# Editing an antibody Fv against ribosomal protein uL24

The binder covers a surface of bacterial large ribosomal subunit protein uL24 built from strands and neighbouring loops, where exposed leucines lie among charged and polar side chains.

Target sequence: MSRNRFHVKKGDNVQVITGNHKGSTGKVLQVFPTKEQVLIEGVRMIKKHTKKSQDNPQGAIIQREGPIHISNVKKVEEAEATSKATKTKSKSKKKAS

Starting Fv: VH: QVQLVQSGAEVKKPGASVKVSCKASGYSFTDHSINWVRQAPRQGLEWMGMIDPDDGYTRYAQKFKDRVTMTRDTSTSTVYMELSSLRSEDTAVYYCARGPPPGVWYQKLDYWGQGTLVTVSS VL: DIVMTQTPLSLSVTPGQPASISCRSSESLKPELGLYPLYWYLHKPGQPPQLLIYLNDTRFSGVPDRFSGSGSGTDFTLKISRVEAEDVGVYYCMQSLGGLITFGGGTKVEIK

This is the structural model for those sequences.
């Protein structure tokens, strides 16, 4: 089985077409062929608590991308991705109140 | 388009302070961190610290933490870096650079200001 | 602090020939899901630094595909498959493990 049989690859701009992150866009950072998943820059951000240390005495909640199944994304051009990202950002700001 | 525009060159005497501004445009100002990086003559790049413009949270490199203060003004989309107790060794070009959204685990410095030359001489 | 050591300090390259720049970290850079907190910048004369590669092997938008990054652990490499006149400048690696940033010392690339 070729590792590159999927409709998207590392570096592509993609849009999530189903699920909780529908409409989100970003660049594919990694493809996991065995699990049929991808990491998309800025999409499905998962919070992680970091331990306090001498270099970071406050500790923090950091965010990293969680995997998304490859069947839930489609390849897009940069212009389409920009339009969808702008619309999603506006809705998020309204909910912040 | 994303743009970071810095204040002009400055000449200072040893012991003084300098405050460099960085005005952001082309994106939502509070959605990204701002980092400061300097380069002394014939030297490499040196990270000084970062600010989260949303809440004013800062993190400084250990070398600078006693002399540097970073602040922001959200009404003008501007960050400031102030370096006190200047020495001749602080002569450098100072850059602001846009980082990722605050809290993201990696540091992508994707857009940079034009740089501000600060000269410290007697 | 994590020290980043670049080699060589300078390169003189015939146009169209490949170039390779090495960056070694004083500690192993711990990845997240295979993504390393390592970056490459180009500082051209008279311009601010520009991002080329982030997360070890992801090209920034608009960066030509002749630039590629690779590596793991402590050893990382930037490759330029065919050096062009516009590629002249000083290349820096950077790491961000734990949110603390350090740069390599730089590698100057010139055209013969």
């Amino acid at each position: 089985m070729s590792r590159n049989r999927f409709h998207v690859k590392k570096g592509d701009n993609v849009q999530v077409i189903t699920g909780n992150h529908k409409g989100s866009t970003g660049k594919v950072l990694q493809v996991f062929p065995t699990k049929e998943q991808v990491l998309i820059e800025g999409v499905r951000m998962i919070k992680k608590h970091t331990k306090k240390s001498q270099d970071n005495p406050q500790g923090a909640i950091i965010q990293r991308e969680g995997p998304i199944h490859i069947s839930n994304v489609k390849k897009v051009e940069e212009a389409e991705a920009t339009s969808k990202a702008t619309k999603t950002k506006s809705k998020s700001k309204k909910k912040a109140s | 388009q994303v743009q970071l525009v810095q204040s002009g060159a400055e000449v200072k005497k040893p012991g003084a302070s300098v405050k460099v501004s960085c005005k952001a445009s082309g994106y939502s100002f509070t959605d990204h961190s701002i980092n400061w990086v300097r380069q002394a003559p014939r030297q490499g790049l040196e990270w000084m610290g970062m600010i989260d413009p949303d809440d004013g949270y800062t993190r400084y490199a250990q070398k600078f933490k006693d002399r540097v203060t970073m602040t922001r003004d959200t009404s003008t989309s501007t960050v400031y870096m102030e370096l006190s107790s200047l020495r001749s060794e602080d002569t450098a070009v100072y850059y602001c650079a846009r980082g990722p959204p605050p809290g993201v685990w990696y540091q992508k410095l994707d857009y940079w200001g034009q740089g501000t030359l600060v000269t410290v001489s007697s | 602090d994590i020290v980043m050591t670049q080699t060589p300090l300078s390169l003189s390259v015939t146009p169209g020939q490949p170039a390779s720049i090495s960056c070694r970290s004083s500690e192993s850079l711990k990845p997240e899901l295979g993504l390393y907190p390592l970056y490459w910048y180009l500082h051209k004369p008279g311009q601010p630094p520009q991002l080329l590669i982030y997360l070890n092997d992801t090209r920034f938008s608009g960066v030509p595909d002749r630039f590629s990054g690779s590596g793991s652990g402590t050893d990382f490499t930037l490759k330029i498959s065919r050096v062009e006149a516009e590629d002249v400048g000083v290349y820096y690696c950077m790491q961000s493990l734990g949110g603390l940033i350090t740069f390599g010392g730089g590698t100057k690339v010139e055209i013969k």

Every binding verdict here rests on predicted structures, so contacts and outcomes alike are computed rather than measured. Numbering is sequential along each chain, and residues without a chain label belong to the target. Edits always alter the binder. Each variant is built on and compared with the baseline, the best design so far.

## Heavy-chain W105Y + light-chain L35I + T58V

Heavy-chain W105 in CDR-H3 shares a backbone hydrogen bond with Q63 and rests against R64. Light-chain L35 touches L29, Q30 and L39, while light-chain T58 hydrogen-bonds to K10. The predicted outcome for binding is a decline. No reliable binding arrangement emerges to explain it, and the baseline stays.

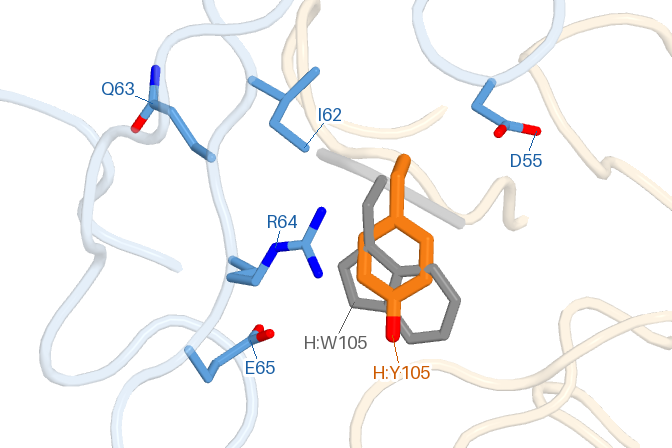
Heavy-chain W105Y near I62, Q63 and R64, with the old side chain gray, the new one orange and target residues blue. These views use one predicted model apiece and draw its polar contacts as dashes; the text counts only contacts that most of the models share.

## Heavy-chain P102H + light-chain L33Y + T58I

Heavy-chain P102 makes no lasting contact, light-chain L33 in CDR-L1 touches L39, and light-chain T58 in CDR-L2 bonds to K10. Together, these edits raise predicted affinity, and the variant becomes the baseline.

The histidine makes a backbone hydrogen bond to Q63. The tyrosine keeps L39 and adds F32 and a backbone bond to Q30, although light-chain L35 leaves Q30. The isoleucine lies across K10, K27 and L29. Broader nonpolar contact probably helps, but no edit can be credited alone.

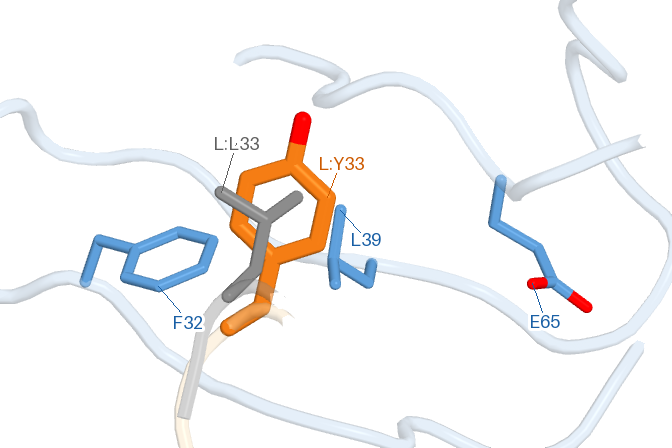
Light-chain L33Y beside F32, L39 and E65.

## Heavy-chain D55S + light-chain K30Q + E32D

Of these positions, only light-chain E32 in CDR-L1 engages the target, through packing and a salt bridge with R64. The variant is predicted to bind more strongly than the baseline, and replaces it. The shorter aspartate keeps the bridge and the other positions remain free, so the contacts do not explain the gain.

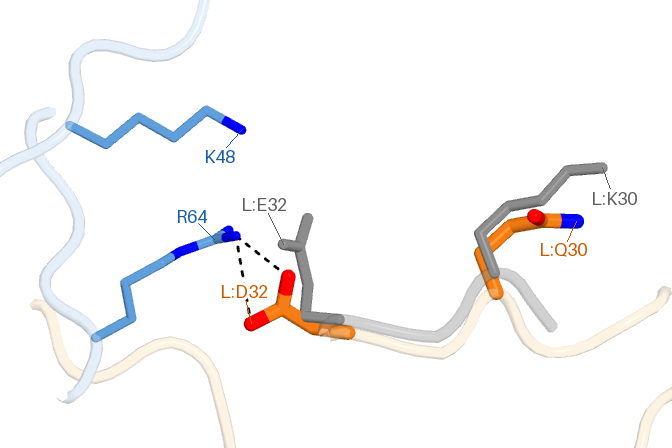
Light-chain E32D + K30Q with K48 and R64.

## Heavy-chain Y106N + light-chain I58A

Heavy-chain Y106 lies against E65 and hydrogen-bonds to it, while light-chain I58 covers K10, K27 and L29. The computed verdict is affinity-reducing, so the baseline stays. Asparagine only grazes E41, and alanine loses contact. Both seem too short for their former partners, although heavy-chain W105 picks up a bond to E65.

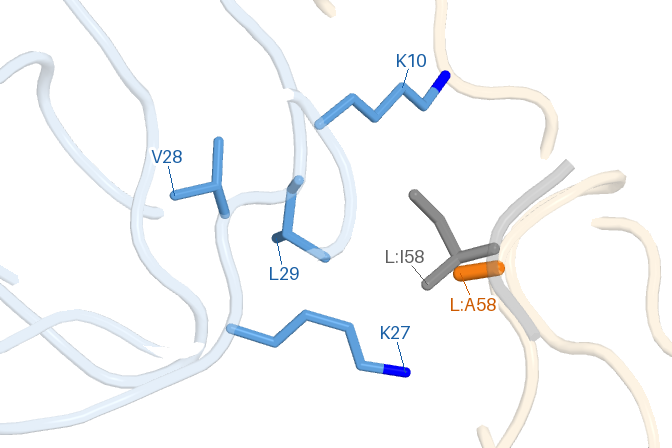
Light-chain I58A near K10, K27 and L29.

## Heavy-chain D31W + V104T + light-chain L55F

Heavy-chain D31 in CDR-H1 pairs with K93, heavy-chain V104 brushes M45 and Q63, and light-chain L55 touches L29. With these edits, the modelled complex is destabilized, and none is kept. Threonine and phenylalanine preserve the earlier contacts, leaving the lost K93 salt bridge as one possible cause.

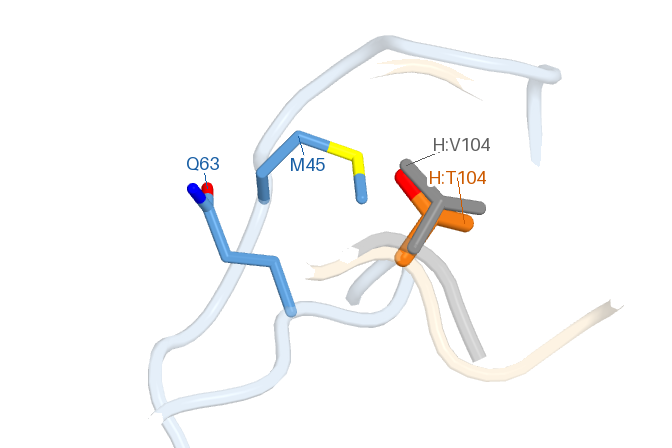
Heavy-chain V104T beside M45 and Q63.

## Heavy-chain V104L + light-chain D57E + L100I

Heavy-chain V104 skims M45 and Q63, light-chain D57 forms a salt bridge with K10, and light-chain L100 in CDR-L3 touches the target's D55. The combination leaves predicted affinity essentially unaltered, and the baseline stays. Glutamate preserves the bridge with less packing, while leucine and isoleucine make only marginal contact.

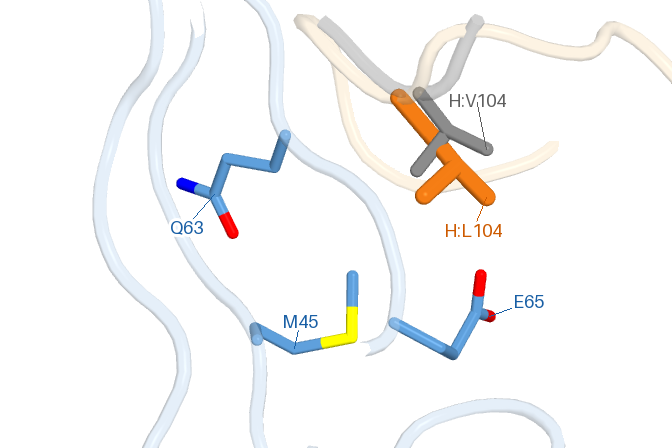
Heavy-chain V104L with M45, Q63 and E65.

## Heavy-chain H32Q + V104L + light-chain Y54Q

Heavy-chain H32 has no stable partner, and heavy-chain V104 only light contacts. Light-chain Y54, a framework residue, leans on E41 and hydrogen-bonds to it. The expected outcome is a decline in binding, so the edits are dropped. Leucine sits closer to M45 and Q63, but glutamine hardly reaches E41, a loss that may outweigh the added packing.

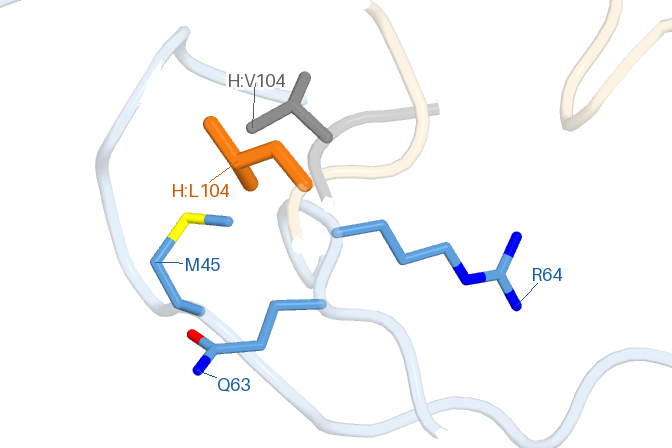
Heavy-chain V104L near M45, Q63 and R64.

## Heavy-chain V104L + Y106L + light-chain S61F

Heavy-chain V104 brushes M45 and Q63, heavy-chain Y106 bonds to E65, and light-chain S61 bonds to E78 on a helix. These edits lower predicted affinity sharply and are discarded. Both hydrogen bonds vanish, the binder shifts, and heavy-chain G103 and heavy-chain W105 lose their backbone pairing with Q63. Nonpolar replacements probably suit these acidic partners poorly.

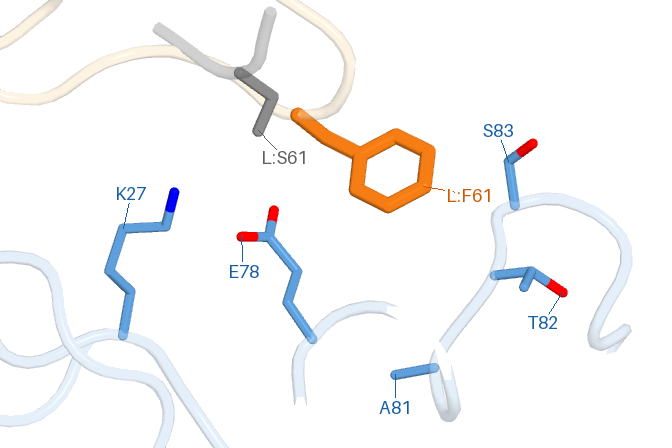
Light-chain S61F near K27, E78 and T82.

## Heavy-chain G99V + G103T + light-chain I101L

Only heavy-chain G103 holds the target here, backbone to backbone with Q63. The variant is predicted to bind less strongly than the baseline, which stays. Threonine merely grazes Q63, and heavy-chain W105 also loses its bond there. Replacing both glycines may change the shape of CDR-H3.

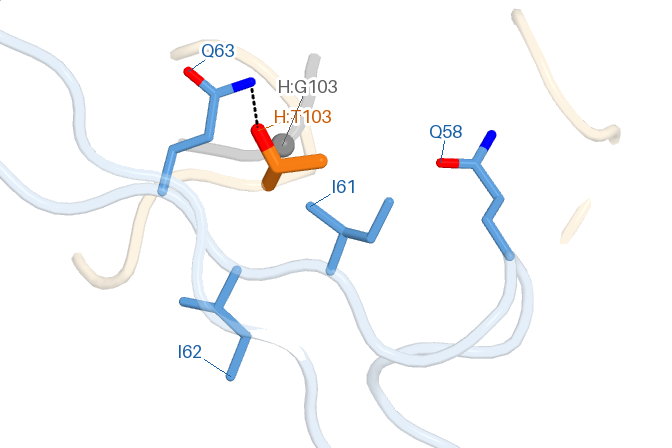
Heavy-chain G103T beside I61, I62 and Q63.

## Light-chain D32A + Y54Q

Light-chain D32 forms a salt bridge with R64, and light-chain Y54 bonds to E41. The pair is computed to be strongly affinity-reducing and is not kept. Both interactions fade to glancing contact, probably because alanine lacks the charge and glutamine lacks the ring and its reach.

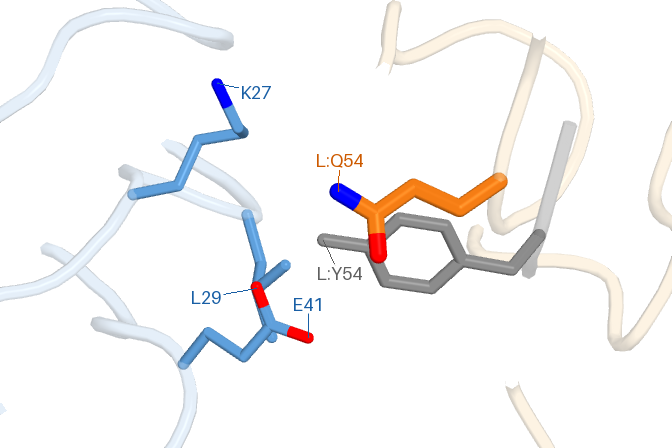
Light-chain Y54Q with K27, L29 and E41.

## Heavy-chain T30Q + W105L + Y106K

Heavy-chain T30 has no regular partner, heavy-chain W105 engages Q63 and R64, and heavy-chain Y106 holds E65. When these edits are modelled, the complex is destabilized, so the baseline stays. Leucine trades its predecessor's contacts for I62, and lysine forms a salt bridge with E65. That charge pair apparently cannot make up for losing both aromatic rings.

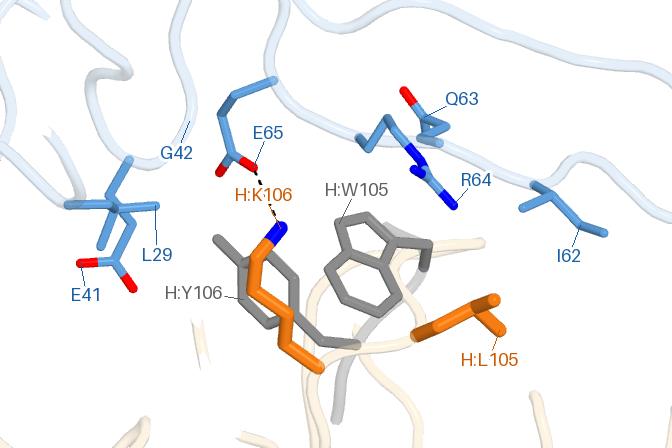
Heavy-chain W105L + Y106K near I62, Q63, R64 and E65.

## Heavy-chain G103W + light-chain S61R

Heavy-chain G103 pairs with the Q63 backbone, and light-chain S61 bonds to E78. The combination decreases predicted affinity and is dropped. Tryptophan keeps the backbone bond and adds packing, but arginine only skims K27, E78 and T82. The lost serine bond is a plausible cause.

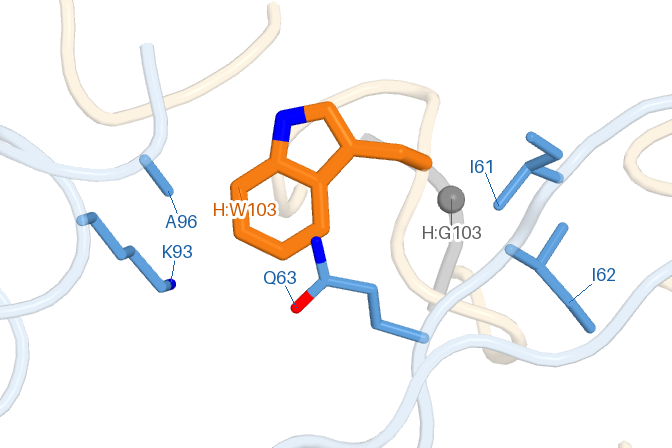
Heavy-chain G103W with I61, I62 and Q63.

## Heavy-chain D31I + light-chain G34Q + F60W

Heavy-chain D31 pairs with K93, light-chain G34 brushes Q30, and light-chain F60 brushes K27. The predicted outcome for binding is no appreciable change, and the baseline stays. The faint contacts persist while the K93 bridge disappears. That bridge may therefore be dispensable, which weakens it as an explanation for the D31W variant.

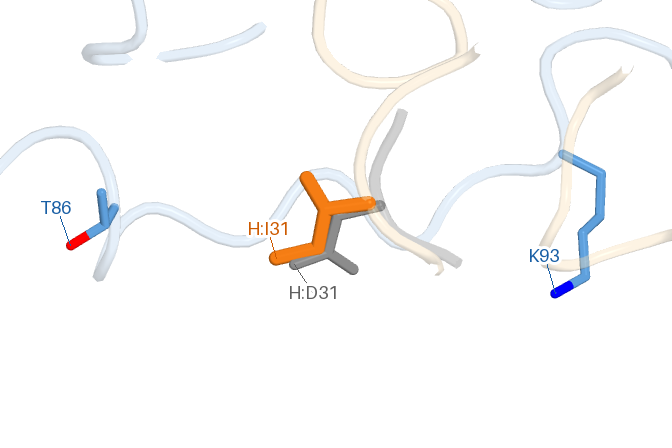
Heavy-chain D31I near T86 and K93.

## Heavy-chain D54E + Y106E + light-chain Y54T

Heavy-chain D54 in CDR-H2 makes no lasting contact, while heavy-chain Y106 and light-chain Y54 bond to E65 and E41, respectively. These edits greatly lower predicted affinity and are discarded. The binder cannot be placed reliably, so repulsion between the new glutamate and E65 is only a conjecture.

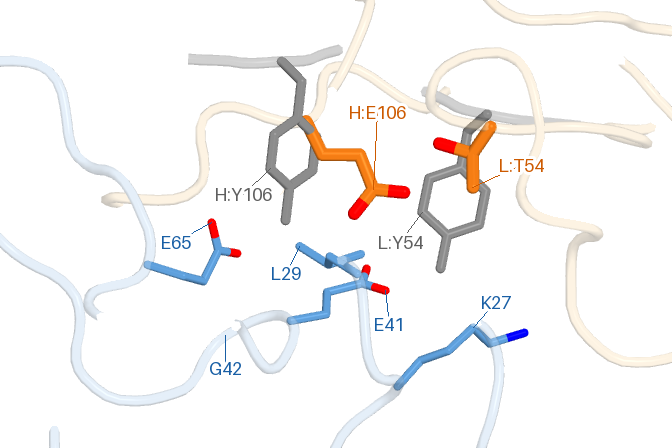
Heavy-chain Y106E + light-chain Y54T near E41 and E65, with the variant laid onto the baseline's pose.

## Heavy-chain V104D + light-chain Y54K + F60Q

Heavy-chain V104 skims M45 and Q63, light-chain Y54 holds E41, and light-chain F60 grazes K27. The variant is predicted to bind far less strongly than the baseline, which stays. Its placement is too uncertain to show why, but offering E41 an opposite charge does not rescue this combination.

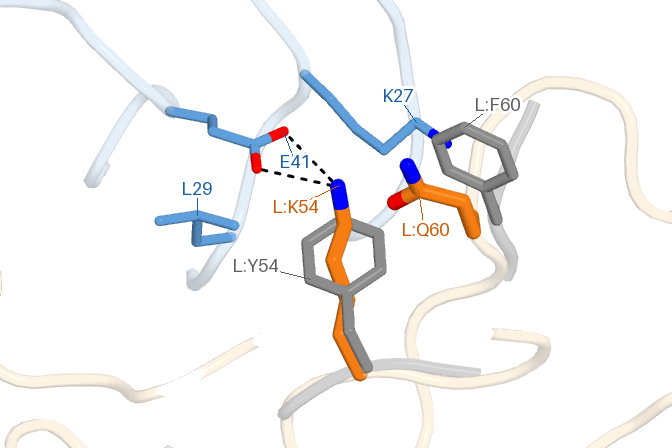
Light-chain Y54K + F60Q with K27, L29 and E41.

## Heavy-chain H32Y + G103P

Heavy-chain H32 in CDR-H1 has no stable partner, and heavy-chain G103 bonds to the Q63 backbone. With these edits, the modelled complex is stabilized, and the variant becomes the baseline.

Proline keeps the bond, which its carbonyl can still accept, and nestles against I61, I62 and Q63. Heavy-chain W105 also gains I62, while light-chain I58 leaves K27. The ring may both add surface and stiffen the loop. The new tyrosine stays off the target, though it could help indirectly.

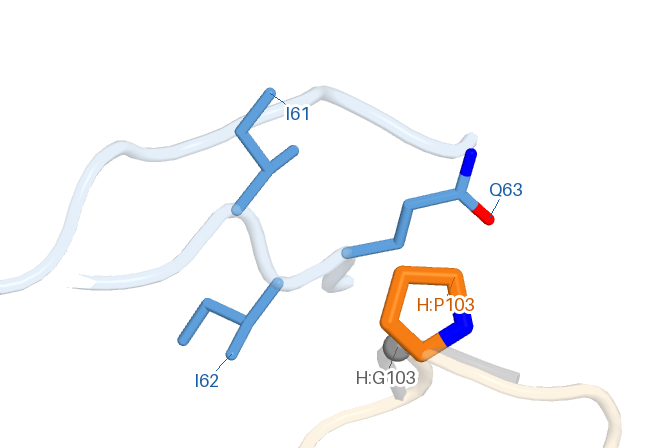
Heavy-chain G103P beside I61, I62 and Q63.

## Heavy-chain V104F + light-chain Y33H + I58V

Heavy-chain V104 now rests on M45. Light-chain Y33 touches F32, L39, R64 and P67, and light-chain I58 covers K10 and L29. The combination greatly decreases predicted affinity and is dropped. Phenylalanine adds Q63, but heavy-chain P103 loses its packing there. Histidine exchanges packing with R64 and P67 for a hydrogen bond to R64, and valine loses K10. Thinner packing at several sites is the likely cost.

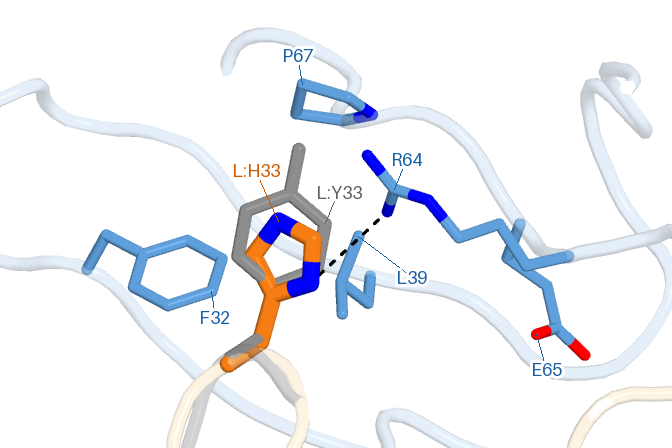
Light-chain Y33H among F32, L39, R64 and P67.

## Heavy-chain S28T + P103T + light-chain L100P

Heavy-chain S28 makes no lasting contact, heavy-chain P103 covers I61, I62 and Q63, and light-chain L100 grazes the target's D55. The computed verdict is affinity-reducing, so the baseline stays. Threonine keeps the backbone bond and adds another bond to Q63, but gives up I61 and I62. Heavy-chain W105 also loses I62, suggesting that nonpolar contact matters more here than extra hydrogen bonding.

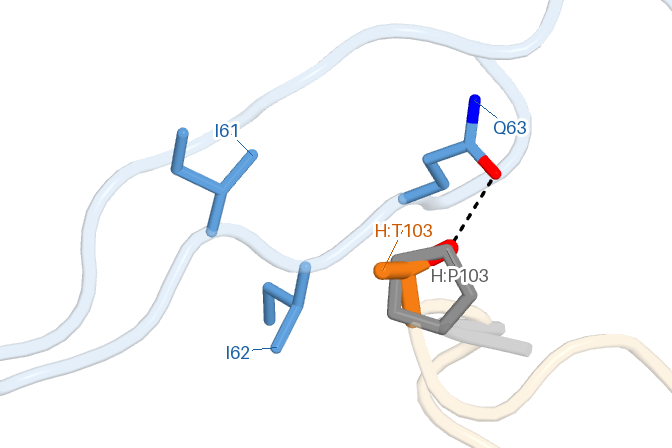
Heavy-chain P103T with I61, I62 and Q63.

## The resulting design

The best design carries heavy-chain H32Y + D55S + P102H + G103P and light-chain K30Q + E32D + L33Y + T58I. It is predicted to bind far better than the starting Fv, with moderate confidence in the modelled interface.

Final sequence: VH: QVQLVQSGAEVKKPGASVKVSCKASGYSFTDYSINWVRQAPRQGLEWMGMIDPDSGYTRYAQKFKDRVTMTRDTSTSTVYMELSSLRSEDTAVYYCARGPPHPVWYQKLDYWGQGTLVTVSS VL: DIVMTQTPLSLSVTPGQPASISCRSSESLQPDYGLYPLYWYLHKPGQPPQLLIYLNDIRFSGVPDRFSGSGSGTDFTLKISRVEAEDVGVYYCMQSLGGLITFGGGTKVEIK

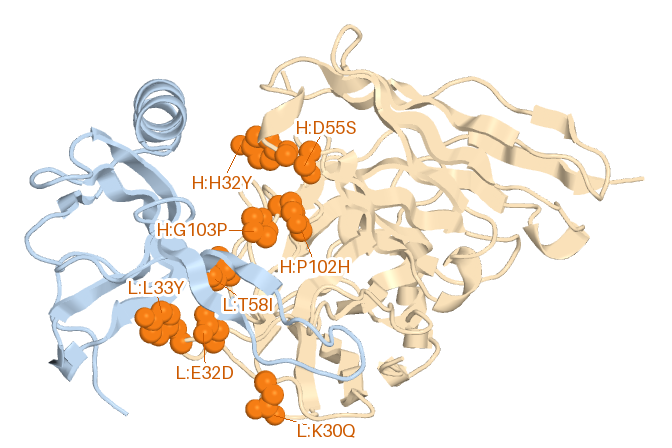
The final complex, with the target pale blue, the binder pale orange and side chains that differ from the start as orange spheres.

## What uL24 wants from a binder

Because every variant combines edits, preferences at single positions are inferences. In CDR-H3, the predictions favor backbone pairing with Q63 through a rigid heavy-chain P103 and a large aromatic heavy-chain W105, with nonpolar heavy-chain V104 against M45.

They favor hydroxyl-bearing partners for the target's glutamates: heavy-chain Y106 for E65, light-chain Y54 for E41 and light-chain S61 for E78. The nonpolar patch suits aromatic light-chain Y33 over F32 and L39, and aliphatic side chains at light-chain positions 35, 55 and 58 around L29. Salt bridges join light-chain D32 to R64, light-chain D57 to K10 and heavy-chain K108 to E41.

The predictions argue against replacing the interface tyrosines or tryptophan, shrinking light-chain I58, removing the charge facing R64, or disturbing the backbone pairing with Q63.